Student: The target is a bacterial ubiquitin-like domain-containing protein: MNQHQHDSQNKMHLTILVDGIPKEEDFVSNLKVEEVIKMLLPPGEKQNWEKYILSDRENKLDTSKSLEDNGVKENDVLSLTQKDGGGGHLDF

The starting binder is this nanobody, numbered sequentially: EVQLVESGGGLVQPGGSLRLSCAASGVTFDIYLMGWFRQAPGKGREFVATHGRVGGSYRTNYADSVKGRFTISRDNAGNSVYLQMNSLRAEDTAVYYCLFIPYAADPSDKLYLYWGQGTQVTVSS

Tutor: All the structures and binding effects here come from computation rather than measurement.

Student: Is the nanobody improved by Y112L, in CDR3?

Tutor: It appears not; predicted binding worsens. The tyrosine lies against the target's polar R57, E58 and N59, whereas leucine only grazes S55, D56 and R57. It probably gives up the ring's broad contact and offers this loop little in return. The starting design remains our template, the best so far.

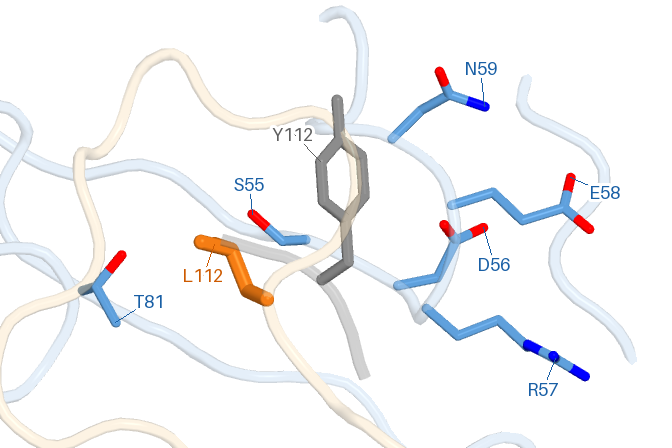
Y112L beside target residues S55 to N59, with the old side chain gray, the new one orange and the target's residues blue. Each close-up shows one of several predicted models, with close polar atoms joined by dashes; the description keeps to bonds found in a majority of the models.

Student: Does L99Y, also in CDR3, weaken binding?

Tutor: Yes, it is predicted to. The binder's L99 just reaches the target's L17. The mutant has no reliable modelled placement, so I can only suggest that tyrosine is too bulky or polar beside that hydrophobic residue.

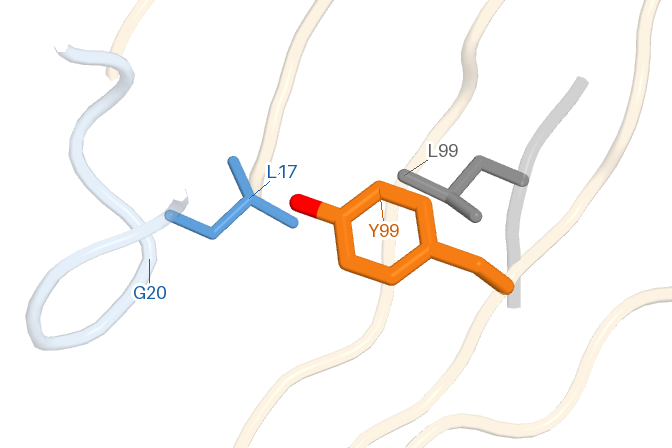
L99Y near the target's L17 and G20.

Student: I need a binder at least as good as the template. Does L113Y clear that bar?

Tutor: No, it is predicted to fall short. This CDR3 leucine nestles against the target's D56, V77 and S79. With tyrosine the binding position becomes uncertain, perhaps because a rigid ring fits poorly where a branched side chain sat.

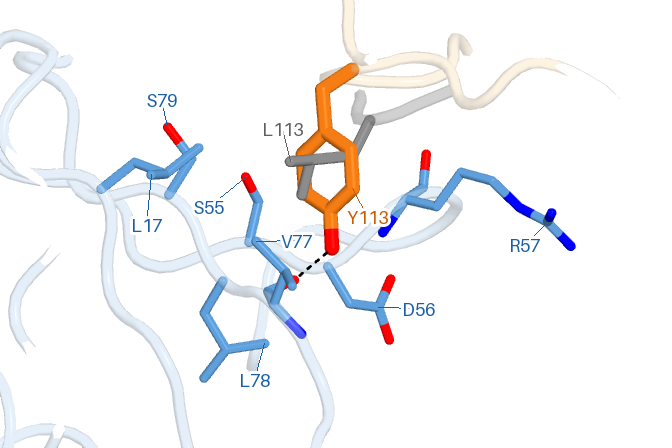
L113Y with the target's D56, V77, S79 and their neighbors.

Student: Is the binder improved by L113W instead?

Tutor: It appears not; predicted binding is much worse. Again there is no dependable arrangement to inspect, but a larger ring faring worse is consistent with limited room beside the target's V77.

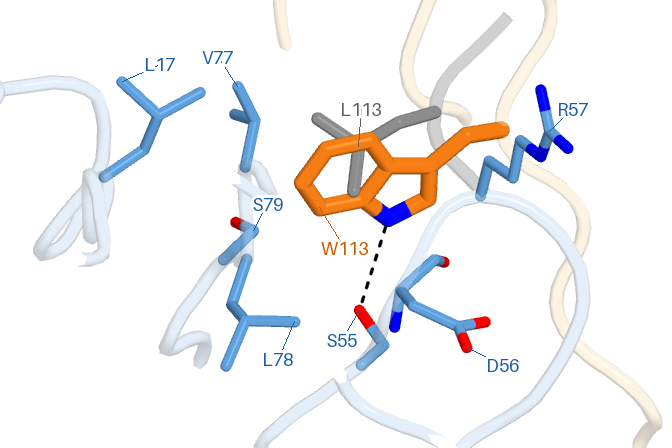
L113W with the target's D56, V77, S79 and their neighbors.

Student: And does L113N weaken binding?

Tutor: Yes, sharply, in the prediction, and its placement is also uncertain. Asparagine is about leucine's size but polar, so bulk cannot be the whole story. The three swaps suggest that this spot needs both moderate size and a nonpolar surface. The template keeps L113.

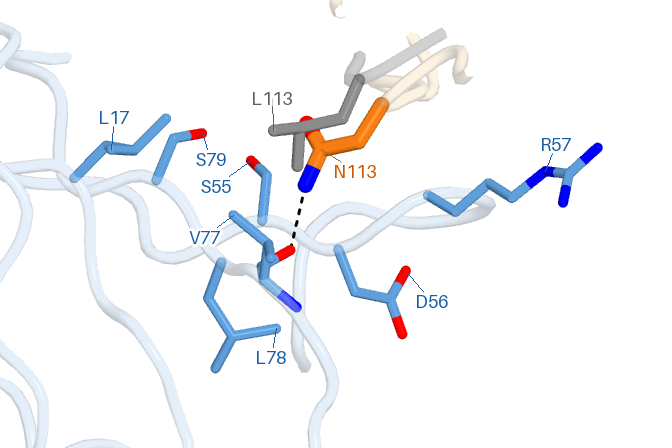
L113N among target residues including D56, V77 and S79.

Student: Is L111M, in CDR3, at least as good as the template?

Tutor: Yes, it roughly matches it in predicted binding. The leucine has no consistent contact with the target, while methionine leans on the target's R57 and the binder shifts position. That new contact brings no clear benefit, so the template is unchanged.

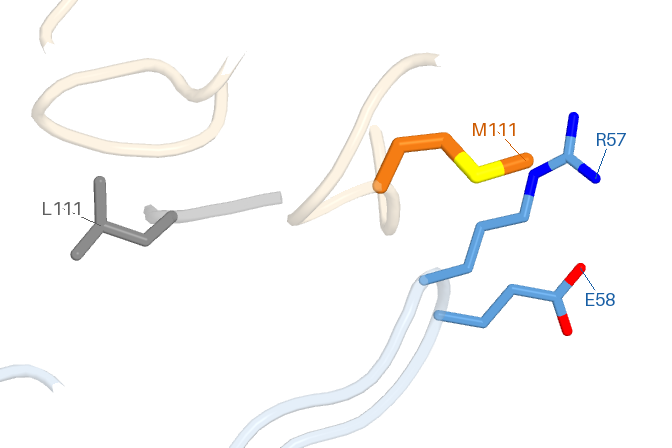
L111M near the target's R57 and E58, with the old binder overlaid on the new pose.

Student: Does S108W improve the binder?

Tutor: It appears not; computed binding worsens. This CDR3 serine makes no lasting contact with the target, and the mutant cannot be placed with confidence. Tryptophan might disturb the loop's shape, but the contacts don't explain the loss.

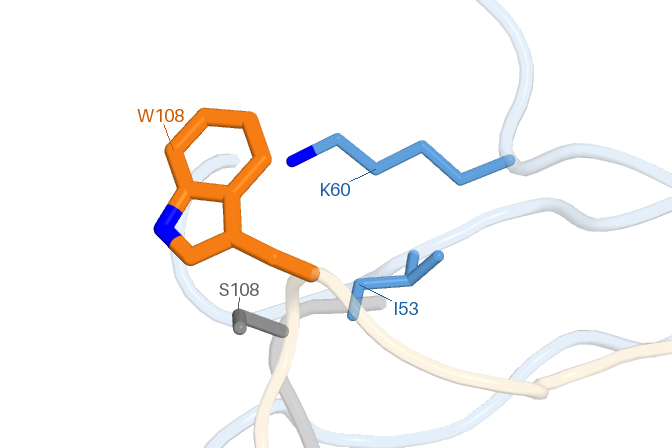
S108W near the target's I53 and K60, with the mutant overlaid on the earlier design's pose.

Student: Does Y112G weaken binding?

Tutor: No, it is predicted to strengthen it. Glycine trades the ring's contact with the target's R57 to N59 for a light brush along S55 to K60. Elsewhere, the binder's Y32 now meets the target's T81, F47 meets L17, and I101 meets S79. Glycine's flexibility may let the nanobody settle in a way that neither tyrosine nor leucine allows here. This mutant becomes the template.

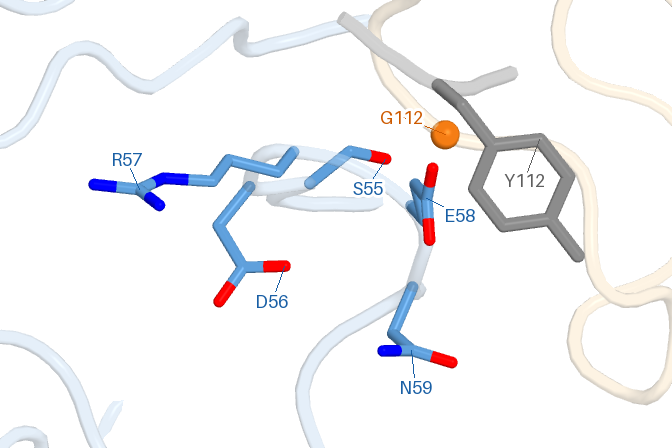
Y112G beside the target's S55 to N59.

Student: Does Y32R, in CDR1, at least equal that new template?

Tutor: No, its predicted binding falls short. The tyrosine hydrogen-bonds to the target's D19 and rests against T81. Arginine forms a salt bridge with D19 but leaves T81. The binder's F47 and I101 also lose their new contacts, and its N61 loses a hydrogen bond to the target's G20 backbone. A charge pair apparently cannot make up for the ring's fit.

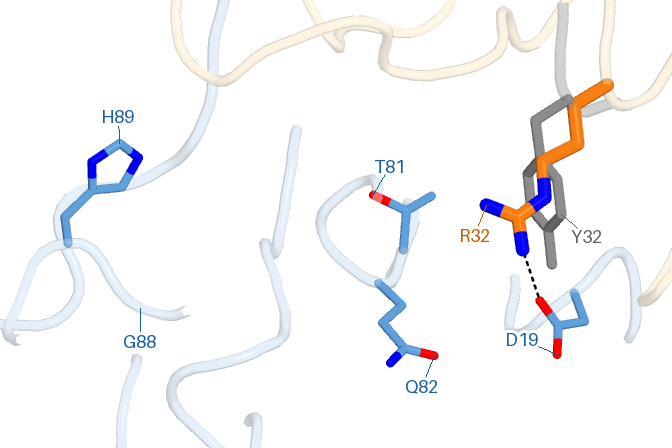
Y32R with target residues including D19 and T81.

Student: Is the binder improved by A105Y, in CDR3?

Tutor: It appears so, going by the prediction. Alanine skims the target's K83, and tyrosine only skims K60 and G88. However, the binder's neighboring A104 gains a nonpolar contact with the target's I53, so the benefit may be indirect. The template now carries Y105 and G112.

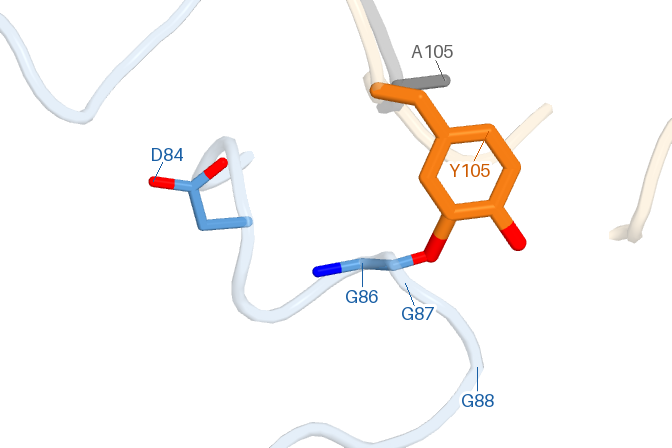
A105Y near the target's D84 and G86 to G88.

Student: What about G52Y and V54S in CDR2, together with the reversals Y105A and G112Y? Do they weaken binding?

Tutor: No, they are predicted to strengthen it, and the binder shifts position. G52 had no stable contact, whereas Y52 covers the target's D19 and G20 and hydrogen-bonds to the D19 backbone. V54 merely rested on D19, while S54 hydrogen-bonds to both D19 and the target's H89, and sits against H89. A105 lightly touches the target's K83 to G85, in place of K60 and G88. Y112, where glycine hardly touched, lies along the target's S55, E58, N59 and K60 and makes a backbone-to-backbone hydrogen bond with R57.

Around them, the binder's Y32 gains a hydrogen bond to the target's G20 backbone, L33 moves from G20 to L17, and R59 reaches H89, while N61 and I101 let go of G20 and S79. The added hydrogen bonds plausibly help, but no single swap can take the credit. All four enter the template.

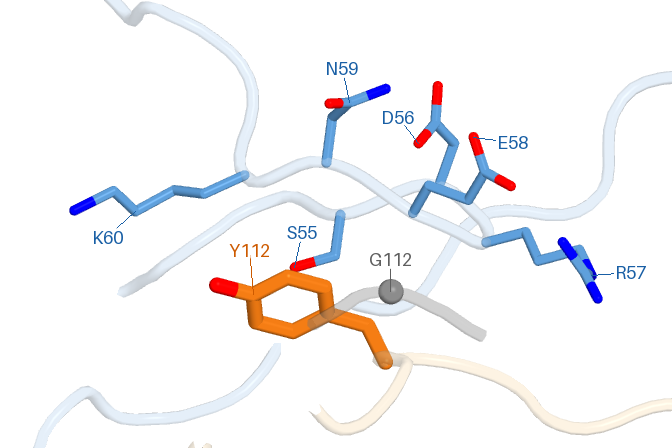
G112Y beside the target's S55 to K60.

Student: I need to match that template or beat it. Does S54M?

Tutor: No, it is expected to bind less well. Methionine rests on the target's D19 but cannot supply serine's hydrogen bonds to D19 and H89. The binder's L33 also loses the target's L17, and its R59 loses H89. A small hydroxyl seems to suit these polar partners better than a long nonpolar chain.

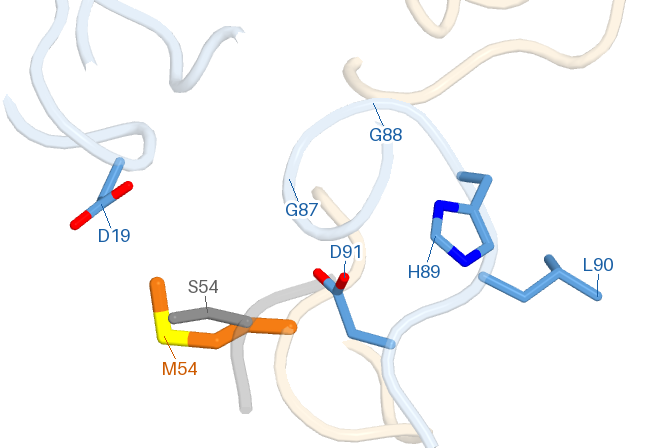
S54M with the target's D19, H89 and nearby residues.

Student: Is the binder improved by Y52R?

Tutor: It appears not; predicted binding drops steeply. Arginine keeps the contact and backbone hydrogen bond with the target's D19 and adds a salt bridge, but no longer covers G20. The binder's S54 loses its bond to D19, Y32 switches its bond from G20 to D19, and L33 slips from L17 back to G20. Arginine may compete for the aspartate and upset the network around it.

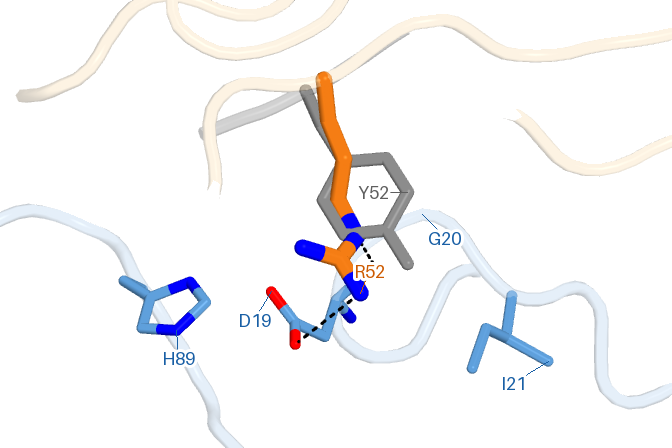
Y52R beside the target's D19, G20, I21 and H89.

Student: Does Y32S weaken binding?

Tutor: Yes, greatly, according to the prediction. Tyrosine spans from the target's G20 backbone to T81, and serine holds on to neither. The binder's L33, R59 and L113 also lose the target's L17, H89 and R57, respectively. A hydroxyl seems of little use here without the ring to give it reach.

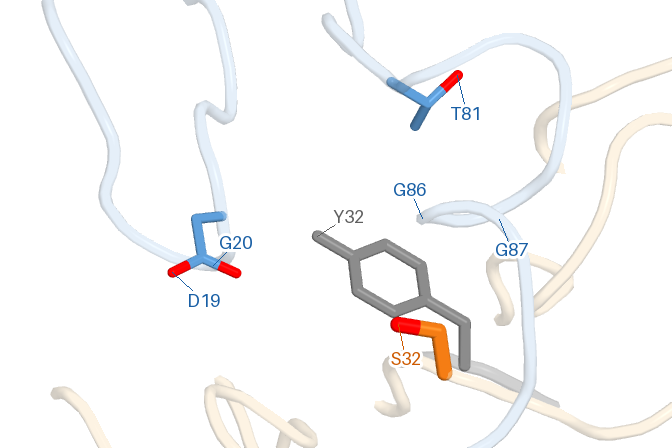
Y32S with target residues including D19, G20 and T81.

Student: Does a mutant combining D30S, Y32L, S54N and A104G hold up against the template?

Tutor: No, it falls far short in predicted binding. Position 30, in CDR1, has no regular contact either way. L32 abandons the target's G20 and T81. N54 only brushes G88, without the bonds to D19 and H89, and G104 loses alanine's faint touch on T81, Q82 and G85. The binder shifts: its L33 gains the target's G20, but R59 leaves H89 and L113 leaves V77. The losses at 32 and 54 echo the single swaps, though their shares cannot be separated.

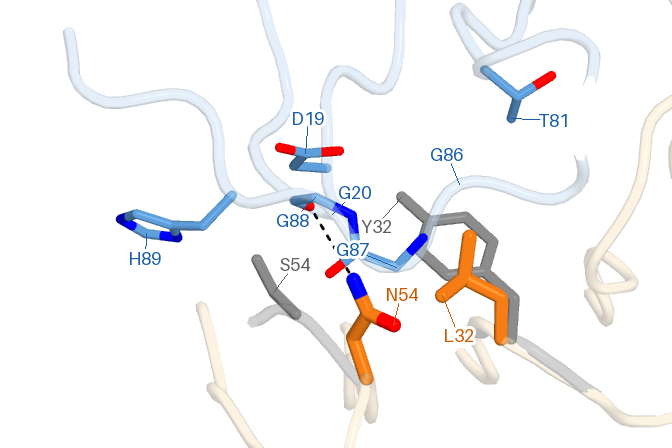
S54N and Y32L with target residues including D19, G20, T81, G88 and H89.

Student: Is the binder improved by R53T, S54L and R59N in CDR2, plus A104L?

Tutor: It appears not; computed binding is far worse. T53 loses arginine's slight touch on the target's G87. L54 still lies against H89 but has no hydrogen bonds, the binder's N59 no longer reaches H89, and L104 only skims the target around I53 and T81 to G85.

The binder's N61 regains its bond to the target's G20, but L33 loses L17. At the target's R57, W115 gains contact, but L111 loses it, Y112 loses its backbone bond, and the binder's R45 brings a like charge close. Lost hydrogen bonds and repulsion could both contribute, so no one swap can be blamed.

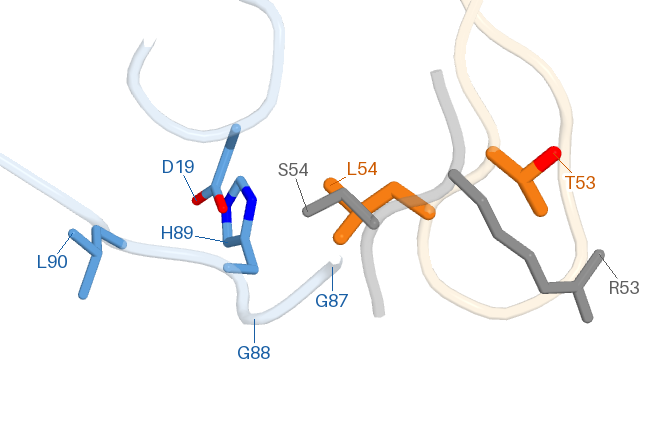
S54L and R53T near the target's D19 and G87 to L90.

Student: Which design is best overall?

Tutor: The one made with G52Y, V54S, Y105A and G112Y: EVQLVESGGGLVQPGGSLRLSCAASGVTFDIYLMGWFRQAPGKGREFVATHYRSGGSYRTNYADSVKGRFTISRDNAGNSVYLQMNSLRAEDTAVYYCLFIPYAADPSDKLYLYWGQGTQVTVSS

Since two of those swaps undo earlier ones, it differs from the start only by G52Y and V54S. It is predicted to bind far better, with a confidently modelled interface.

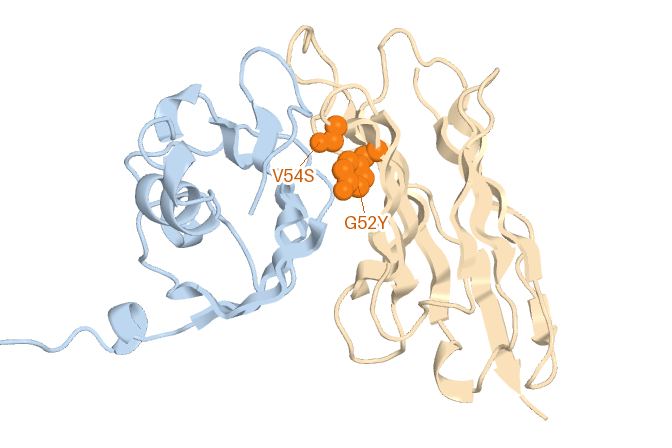
The whole final complex, with the target pale blue, the binder pale orange and the side chains that differ from the start as orange spheres.

Student: So what does this target want from a binder?

Tutor: The predictions favor tyrosines at binder positions 32 and 52, lying against the target and hydrogen-bonding to its G20 and D19 backbone. They favor a small hydroxyl at 54 to link the target's D19 and H89, with the binder's R59 also against H89.

On the target's strands, they favor a moderately sized nonpolar residue at 113, with leucine the best tried, beside V77 and S79. The binder's L33, F37, F47 and W115 cover the target's T15, L17, P22 and V77, though they were never varied. Position 112 depends on context: glycine wins in the starting design, while tyrosine lines the target's S55 to K60 in the final one.

The predictions argue against aromatic rings at 99, 108 or 113, asparagine at 113, leucine at 112, a long nonpolar chain at 54, and serine at 32. They also disfavor arginine at 32 or 52, even though each forms a salt bridge with the target's D19.